The binder, an antibody Fv, covered a mostly loop-built surface of a cyanobacterial PemK/MazF family toxin. This patch took in a glycine-rich loop ending in charged residues and a neighbouring stretch that led into a strand.

Target: MSDFPQQGTIYLAKALKQAGDTKKRPVLIVSVDIRNRYASTVLVVPFSSDIVASAGNPCRILVPAGTGGLEKDSVTMGDLITTVQKSYLERGPYGSIDSQLLQQVLQGVQIAMGIYE

Starting design: VH: DVQLQESGPSLVKPSQTLSLTCSVTGDSVTSYSFSWIRKFPGNRLEYMGYVSDSGITRYNPSLKSRISITRDTSKNQYYLDLNSVTTEDTATYYCANLFKGYWGQGTLVTVSA VL: DIVLTQSPATLSVTPGNSVSLSCRASQSVGYKLHWYQQKSHESPRLLIKAADELASGIPSRFSGSGSGTDFTLSINSVETEDFGMYFCQQLVNAPFTFGGGTKLEIK

Co-folded model of the target and the binder:
């Protein structure tokens, strides 16, 4: 087990928002490993299992069930990139994705910021 | 309670297509991913593939050219087709929800001339 | 494909004694590993999910431990009903492969 969350790995994160969100959510670590090793926070892209709601959104990348430990077909939501305290990440890694899929997710983040290329 | 039941022929001739049905009761076939697994003589288990909750299929690469998994949500069933069988495909076939650990009782299929 | 190697292949034990079964993965599966028991002419029975979570209805003499690549199923005070085959399975990446099994038999 690595001693810090590595880029391209998936963790379950505790509910990060206001009271009432009791569901754990898979998140993809997208920050670079120098930051992941030394900072108290990481940048993450959350997953959603509502793949129909994401149809046609270029910021969102399909990750099928049975990839990276995911049990349901899910999308990465690059347009919802956020910062998470490392202490909110539950035991892990839950799984990982390969470099090709990671690059697609990062392109989705770039699109959400208006970077096309 | 979720229950899984395999059905289909117990004997298939070489070169034919093995076709099996899994009937799901107690929950919807769209609620989970459902798999086909087989157990060979000698107690070796092989994962064959699945159909996901949204209908996406993924197959073991060792079977990719011969396997098809489909579902019929109106009948709450999913299916296995294995083409061009040989005697090496003789096994007990199970339908399963692997993430929850639910298994059917299994059905022995013998491939013999 | 992730290869799971189970050892020993056969384990002979006198009822009342405790045993440990090993499952090693060719690459990390995190904690996404299940343990199954299968007796003759029965379907596999889930014992342990996610490396260490006891499945519903399974006696507390069964326990699992490990993460990453090295996993152990422990049976404290083996009972006669425990004899049979034991399989591990990884559920991190398709294809969801199984180990070759350990046969637990009476000494």
């Amino acid at each position: 087990m690595s001693d810090f969350p590595q880029q391209g790995t998936i963790y379950l994160a505790k509910a990060l928002k206001q009271a009432g969100d009791t569901k754990k959510r898979p998140v993809l670590i997208v920050s670079v490993d120098i930051r992941n090793r030394y900072a108290s926070t990481v940048l993450v892209v959350p997953f959603s299992s509502d793949i129909v709601a994401s149809a046609g959104n270029p910021c969102r990348i399909l990750v099928p069930a049975g990839t990276g430990g995911l049990e349901k077909d899910s999308v990465t939501m690059g347009d919802l990139i956020t910062t998470v305290q490392k202490s909110y990440l539950e035991r892990g890694p839950y799984g990982s994705i390969d470099s090709q899929l990671l690059q697609q997710v990062l392109q989705g983040v770039q699109i959400a910021m208006g970077i096309y290329e | 309670d979720v229950q899984l039941q395999e059905s289909g022929p117990s004997l298939v001739k070489p070169s034919q297509t093995l076709s099996l049905t899994c009937s799901v009761t107690g929950d919807s076939v769209t609620s989970y991913s459902f798999s086909w697994i087989r157990k060979f003589p000698g107690n070796r288990l092989e994962y064959m593939g699945y159909v996901s909750d949204s209908g996406i299929t993924r197959y073991n690469p060792s079977l990719k050219s011969r396997i098809s998994i489909t579902r019929d949500t109106s009948k709450n069933q999913y299916y296995l087709d294995l083409n061009s069988v040989t005697t090496e495909d003789t096994a007990t076939y199970y339908c399963a929800n692997l993430f929850k650990g639910y298994w059917g009782q299994g059905t022995l299929v013998t491939v013999s001339a | 494909d992730i290869v799971l190697t189970q050892s020993p292949a056969t384990l002979s034990v006198t009822p009342g004694n405790s045993v440990s079964l090993s499952c090693r993965a060719s690459q990390s599966v995190g904690y996404k590993l299940h343990w199954y028991q299968q007796k003759s002419h029965e379907s596999p029975r889930l014992l342990i999910k996610a490396a260490d979570e006891l499945a519903s209805g399974i006696p507390s003499r069964f326990s699992g431990s490990g993460s990453g690549t090295d996993f152990t199923l422990s049976i404290n005070s083996v009972e006669t009903e425990d004899f049979g085959m034991y399989f591990c399975q990884q559920l991190v990446n398709a294809p969801f492969t199984f180990g070759g099994g350990t046969k637990l038999e009476i000494k």

All structures were computed, and each outcome reflects how a prediction model rated the interface rather than any measurement. HC and LC mark the binder's heavy and light chains, each numbered sequentially, and residues without a prefix are the target's. Each mutant was built on and compared with the best design so far, and its mutations were kept only if it ranked higher.

## Mutant 1

Methionine went in place of HC Phe99, which lay against Glu71, and valine in place of LC Tyr31, which rested on Arg91 and Gly92. The mutant ranked lower. Methionine still reached Glu71, but valine made no steady contact, and LC Ala50 and LC Asp52 lost their bonds to Arg91. The tyrosine may have helped position that arginine.

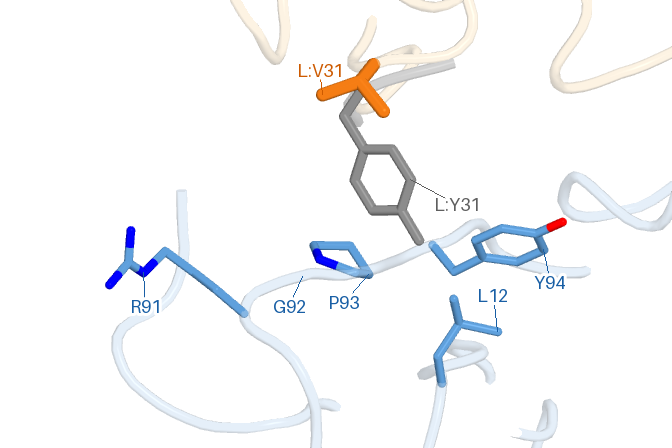
Valine in place of LC Tyr31 near Arg91 and Gly92, with the old side chain gray, the new one orange and target residues blue. In every panel, a dashed line is a polar contact in that particular model; a bond that most other predictions lack is treated as absent in the text.

## Mutant 2

This mutant had lysine in place of HC Tyr50, which touched Ala65 and hydrogen-bonded to its backbone, and proline in place of LC Ala94, a backbone partner of Gly66. It scored far below the starting design, and no reliable pose emerged. Proline lacks a backbone NH to donate and lysine brings charge beside an alanine, so either could have been responsible.

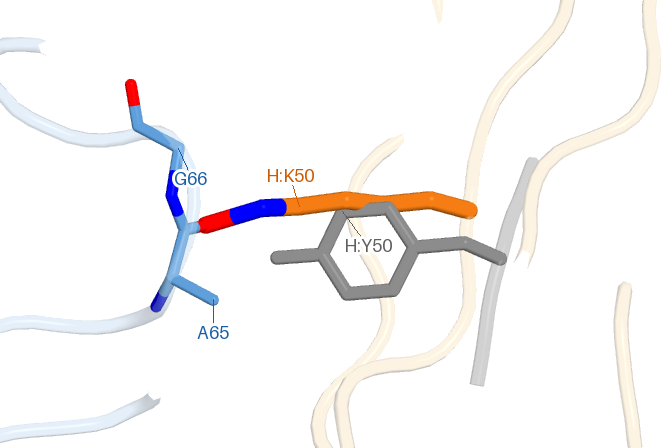
Lysine in place of HC Tyr50, beside Ala65 and Gly66.

## Mutant 3

Histidine was put in place of HC Ser54, which hydrogen-bonded to Asp73, and aspartate in place of LC Glu53, which formed a salt bridge with Arg91. The pair was predicted to be neutral. Histidine kept the bond and added contact with Ile51, while the shorter aspartate lost Arg91. Gain and loss may have cancelled.

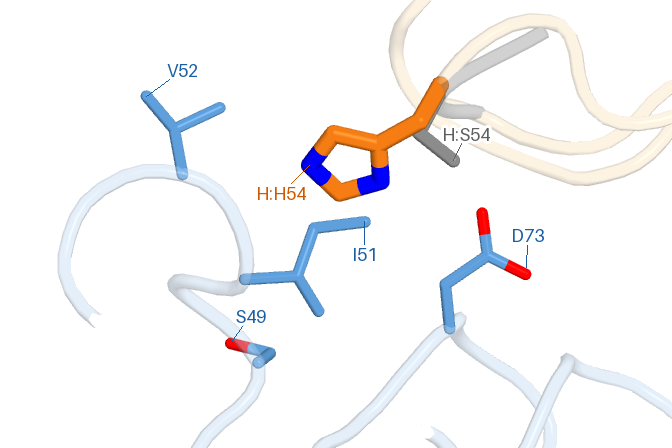
Histidine in place of HC Ser54, near Ile51 and Asp73.

## Mutant 4

Asparagine stood in place of LC Val92 and leucine in place of LC Ala94, whose backbones bonded to Gly69 and Gly66, respectively. The mutant underperformed badly in silico. Both bonds disappeared, as did those from HC Arg58 to the Ala65 and Gly66 backbone. The new side chains probably disturbed a close main-chain fit between the loops.

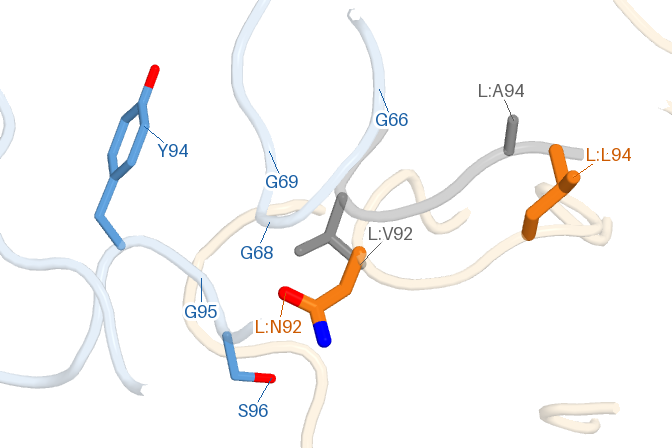
Asparagine in place of LC Val92 and leucine in place of LC Ala94, near Gly66 and Gly69.

## Mutant 5

Isoleucine came in place of LC Lys32, which paired with Glu71 and hydrogen-bonded to Gly69 and Tyr94. Serine came in place of LC Asn93, which bonded to the Gly68 backbone. This mutant ranked far lower and could not be placed with confidence. Isoleucine can make none of the lysine's polar interactions, a plausible cause, though it was not tested alone.

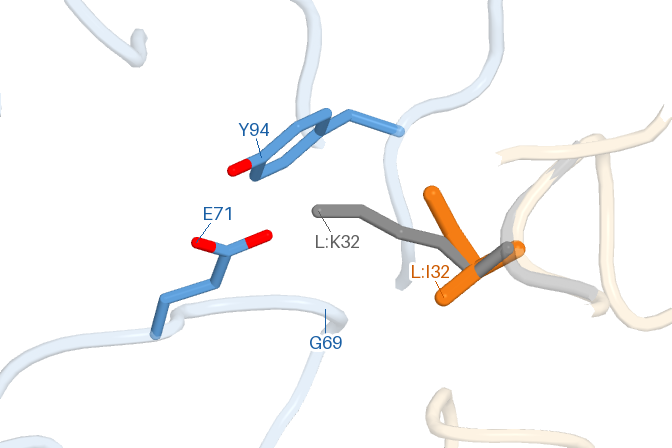
Isoleucine in place of LC Lys32, overlaid on the earlier pose with Gly69, Glu71 and Tyr94.

## Mutant 6

The mutations were glycine in place of HC Ser54, a partner of Asp73, and isoleucine in place of LC Phe96, which lay against Gly66. Together they were predicted to be deleterious. Glycine bonded to Asp73 through its backbone, but isoleucine lost Gly66 and HC Arg58 lost its bonds to that loop's backbone. A flat ring may cover glycine better than a branched chain does.

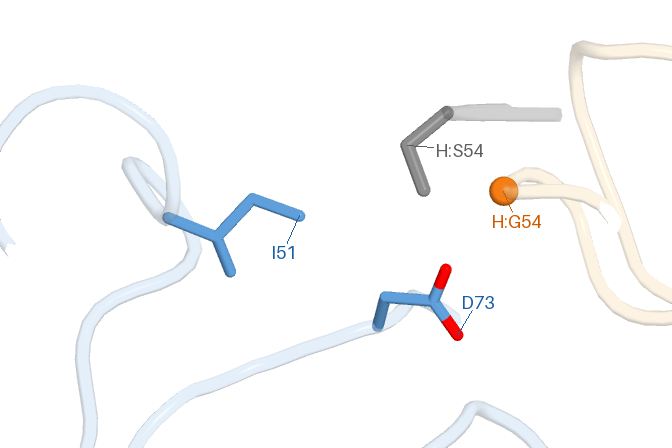
Glycine in place of HC Ser54, near Ile51 and Asp73.

## Mutant 7

Phenylalanine went in place of HC Tyr50, at Ala65, and histidine in place of HC Phe99, at Glu71. The mutant outperformed the starting design in silico and became the best design so far. Both rings kept their neighbours, while the tyrosine's hydrogen bond and the one from HC Arg58 to Gly66 vanished. The contacts did not explain the gain.

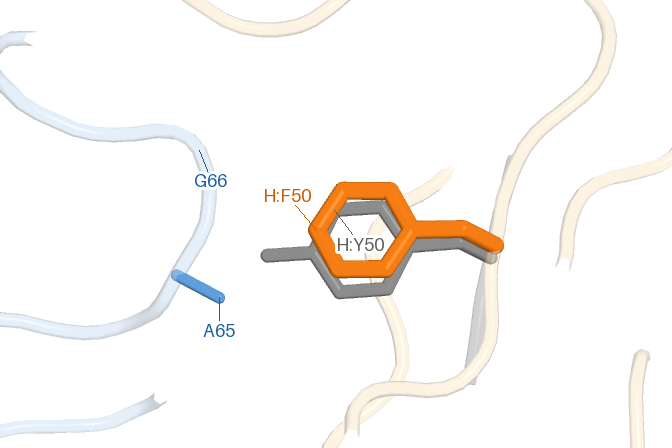
Phenylalanine in place of HC Tyr50, beside Ala65 and Gly66.

## Mutant 8

Asparagine was tried in place of HC Asp53, which touched Lys72 and bonded to the Asp73 backbone despite the like charge nearby, and leucine in place of HC Ile56, which rested on Asp73. The ranking was essentially unchanged. Both kept their contacts, and HC Ser33 gained a bond to the Glu71 backbone. Removing the repulsion was apparently not enough here.

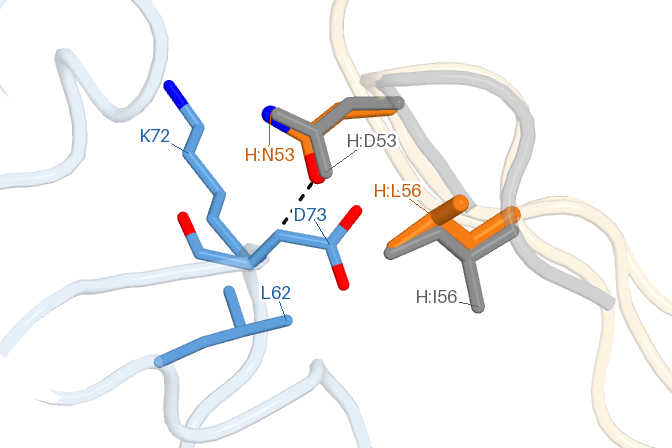
Asparagine in place of HC Asp53 and leucine in place of HC Ile56, near Leu62, Lys72 and Asp73.

## Mutant 9

This mutant carried valine in place of HC Ser33, which only grazed Ala65 and Glu71, and glutamine in place of HC Asp53, beside Lys72 and Asp73. It ranked higher, and both mutations were kept. Valine remained peripheral, glutamine lay against both Lys72 and Asp73, and the HC Ser31 backbone gained a bond to Lys72. Glutamine's extra reach may have helped, though valine's share was unknown.

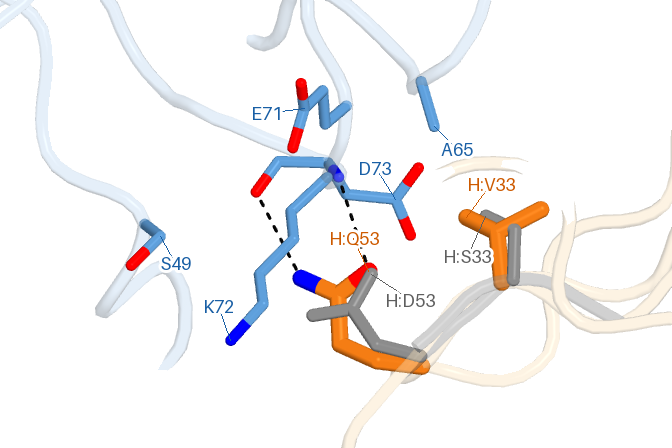
Glutamine in place of HC Asp53 and valine in place of HC Ser33, near Glu71, Lys72 and Asp73.

## Mutant 10

Phenylalanine returned in place of HC His99, at Glu71, and also went in place of LC Gly30, which just brushed Pro93. The mutant scored above its parent and became the best design so far. LC Phe30 spread across Met1, Pro93, Gly95 and Ser96, HC Phe99 kept Glu71, and HC Tyr32 reached Lys72. The newly covered surface was the likeliest source of the gain.

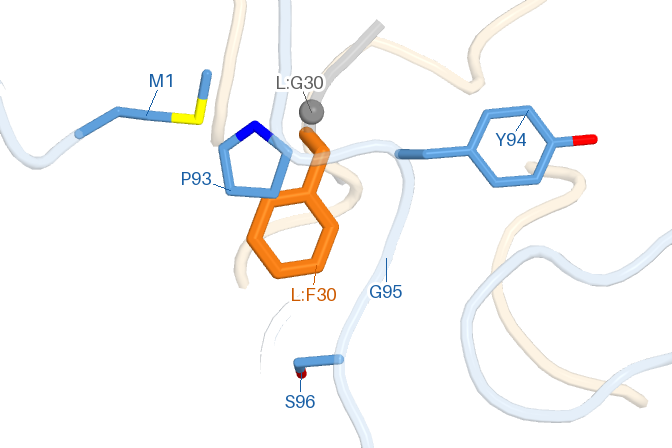
Phenylalanine in place of LC Gly30, near Met1, Pro93, Gly95 and Ser96.

## Mutant 11

Lysine was put in place of HC Phe50, which rested on Ala65, and glycine in place of LC Ser28, which skimmed Met1. The pair was predicted to be strongly deleterious. Lysine bonded to the Ala65 backbone, while LC Gly28 and LC Phe30 both lost Met1. As in mutant 2, burying a charge at HC position 50 may have been costly.

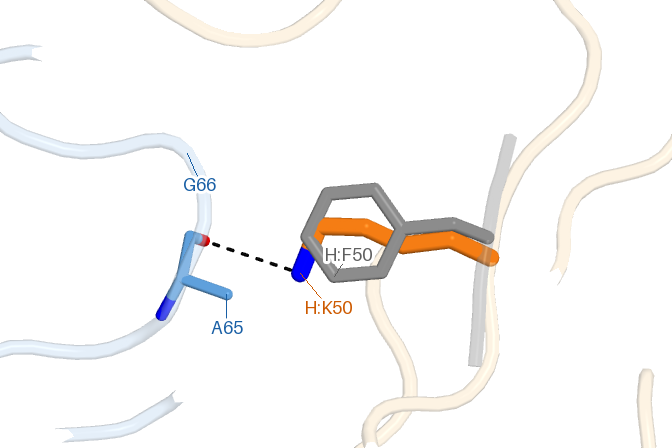
Lysine in place of HC Phe50, beside Ala65 and Gly66.

## Mutant 12

Isoleucine stood in place of HC Phe50, at Ala65, and valine in place of LC Tyr31, which now touched Met1 as well as Arg91 and Gly92. The mutant underperformed in silico. Isoleucine hardly reached Ala65, valine had no stable partner, and HC Ser31 and HC Tyr32 lost Lys72. Valine again seemed too short to do the tyrosine's job.

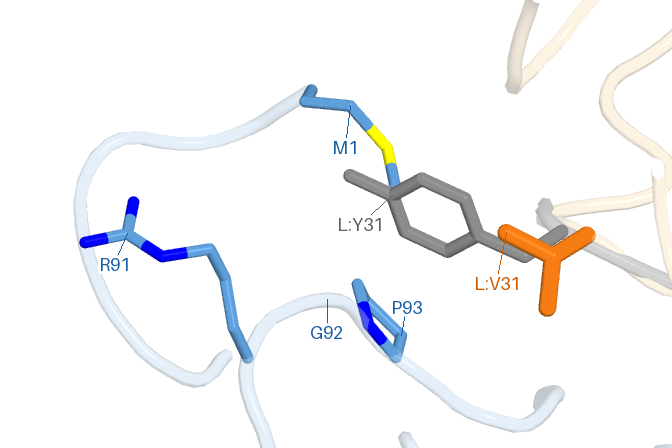
Valine in place of LC Tyr31, near Met1, Arg91 and Gly92.

## Mutant 13

The mutations were lysine in place of HC Phe99, against Glu71, and serine in place of LC Tyr31, against Met1, Arg91 and Gly92. The result scored below the best design so far. Lysine formed a salt bridge with Glu71, but serine held no contact and LC Ala50 lost Arg91. The new ion pair apparently could not make up for the two missing rings.

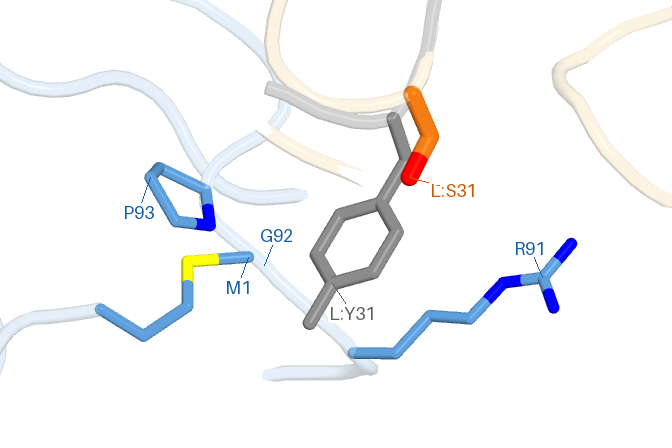
Serine in place of LC Tyr31, near Met1, Arg91 and Gly92.

## Mutant 14

Tyrosine went back in place of HC Phe50, at Ala65, with asparagine in place of HC Ser52, which hydrogen-bonded to Asp73. The mutant ranked far lower. Both new residues made only glancing contact, and neighbouring HC contacts with Lys72 and Ile51 were lost. Since tyrosine had fitted in the starting design, crowding by asparagine was the more likely cause.

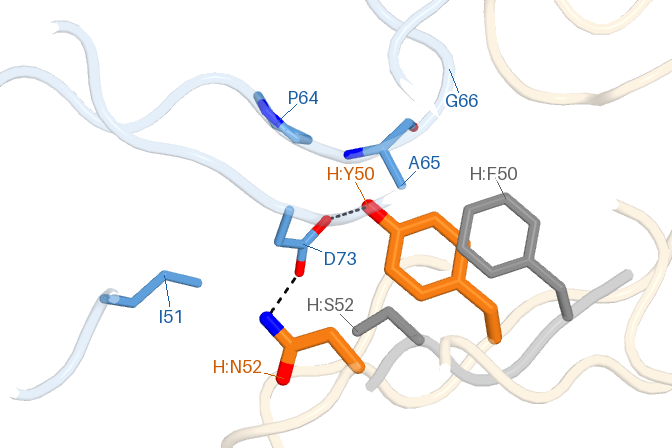
Tyrosine in place of HC Phe50 and asparagine in place of HC Ser52, near Ala65 and Asp73.

## Mutant 15

Aspartate came in place of HC Ser31, whose backbone bonded to Lys72, and lysine in place of HC Arg58, which bonded to Thr67 and the Ala65 backbone. The mutant scored about level with its parent. Aspartate kept the backbone bond, whereas lysine made no lasting contact. The arginine's bonds may have been dispensable, unless the acid near Lys72 compensated.

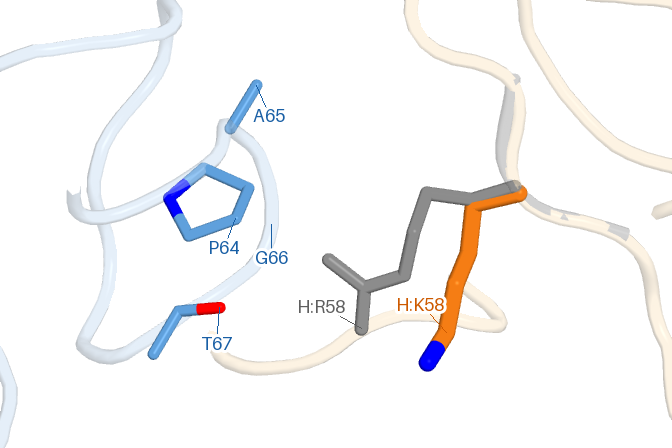
Lysine in place of HC Arg58, near Ala65 and Thr67.

## Mutant 16

Two starting residues returned: aspartate in place of HC Gln53, which touched Lys72 and Asp73, and glycine in place of LC Phe30, which covered Met1, Pro93, Gly95 and Ser96. The reversal was predicted to be deleterious. Aspartate again put a like charge by Asp73, and glycine merely brushed Met1. Both effects probably counted, but they could not be separated.

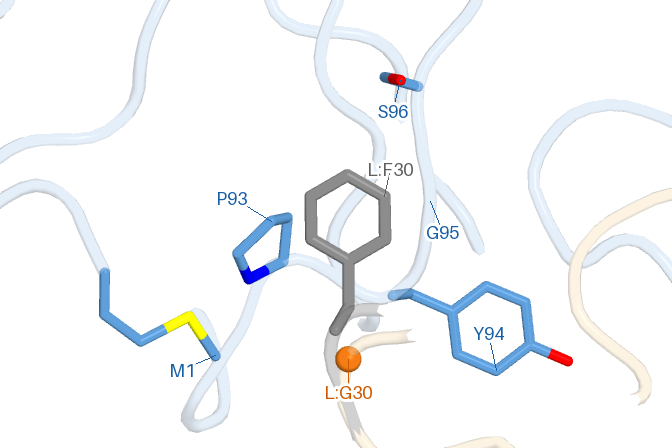
Glycine in place of LC Phe30, near Met1, Pro93, Gly95 and Ser96.

## Mutant 17

Valine was tried in place of HC Ile56, which rested on Asp73, and glycine in place of HC Arg58, which bonded to Ala65 and Thr67. The mutant ranked lower. Valine scarcely reached Asp73, glycine lost both bonds, and HC Ser54 left Ile51. Leucine and lysine had been tolerated at these positions, so lost bulk may have mattered more than lost bonds.

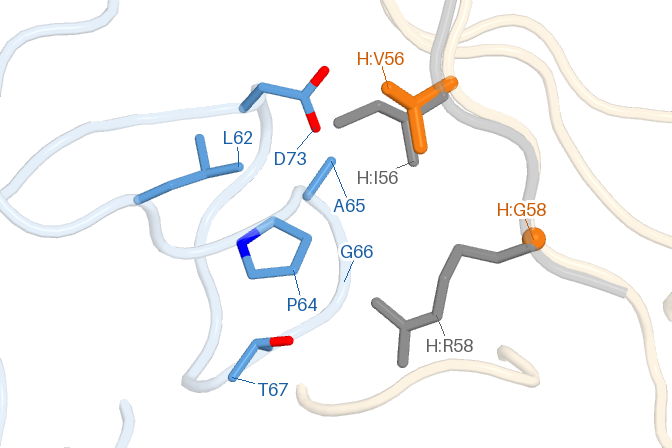
Glycine in place of HC Arg58 and valine in place of HC Ile56, near Ala65, Thr67 and Asp73.

## Mutant 18

Leucine went in place of HC Phe50, at Ala65, and serine in place of LC Asn93, bonded to the Gly68 backbone. The pair was predicted to be neutral. Both made only faint contact, while HC Arg58 gained Pro64 and a bond to Gly66, perhaps compensating. Serine's acceptance here pointed to the loss of LC Lys32 as the main problem in mutant 5.

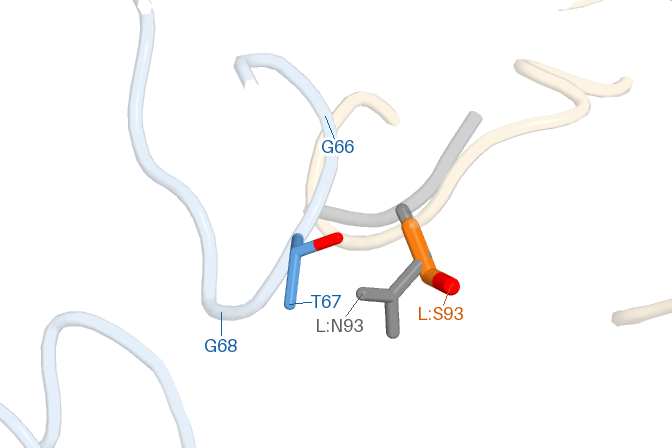
Serine in place of LC Asn93, near Gly66, Thr67 and Gly68.

## Final design and target preferences

Mutant 10 was the best overall and ranked far higher than the starting design, with a confidently modelled interface. It differed from the start at HC Val33, HC Phe50, HC Gln53 and LC Phe30.

Final design: VH: DVQLQESGPSLVKPSQTLSLTCSVTGDSVTSYVFSWIRKFPGNRLEYMGFVSQSGITRYNPSLKSRISITRDTSKNQYYLDLNSVTTEDTATYYCANLFKGYWGQGTLVTVSA VL: DIVLTQSPATLSVTPGNSVSLSCRASQSVFYKLHWYQQKSHESPRLLIKAADELASGIPSRFSGSGSGTDFTLSINSVETEDFGMYFCQQLVNAPFTFGGGTKLEIK

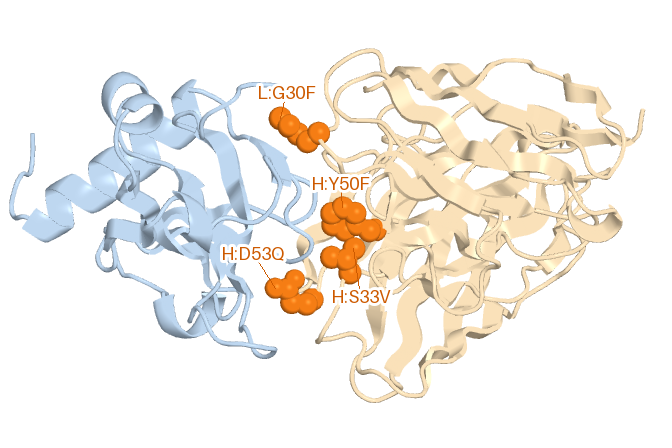
The whole final complex, with the target pale blue, the binder pale orange and side chains that differ from the start as orange spheres.

Mutations always came in pairs, so each position's role was inferred. The predictions favored aromatic rings at LC Phe30 and LC Tyr31, covering Met1 and the stretch from Arg91 to Ser96, and LC Lys32 reaching Gly69, Glu71 and Tyr94. Along the glycine-rich loop they favored keeping the backbone bonds of LC Val92 and LC Ala94, the ring of LC Phe96, and an uncharged residue such as HC Phe50 against Ala65. Near Lys72 and Asp73, they favored the small HC Ser52 and the longer, neutral HC Gln53.

The predictions disfavored mutants with lysine at HC position 50, small residues at LC position 31, proline or leucine at LC position 94, a hydrophobic replacement for LC Lys32, or shortened side chains at both HC positions 56 and 58.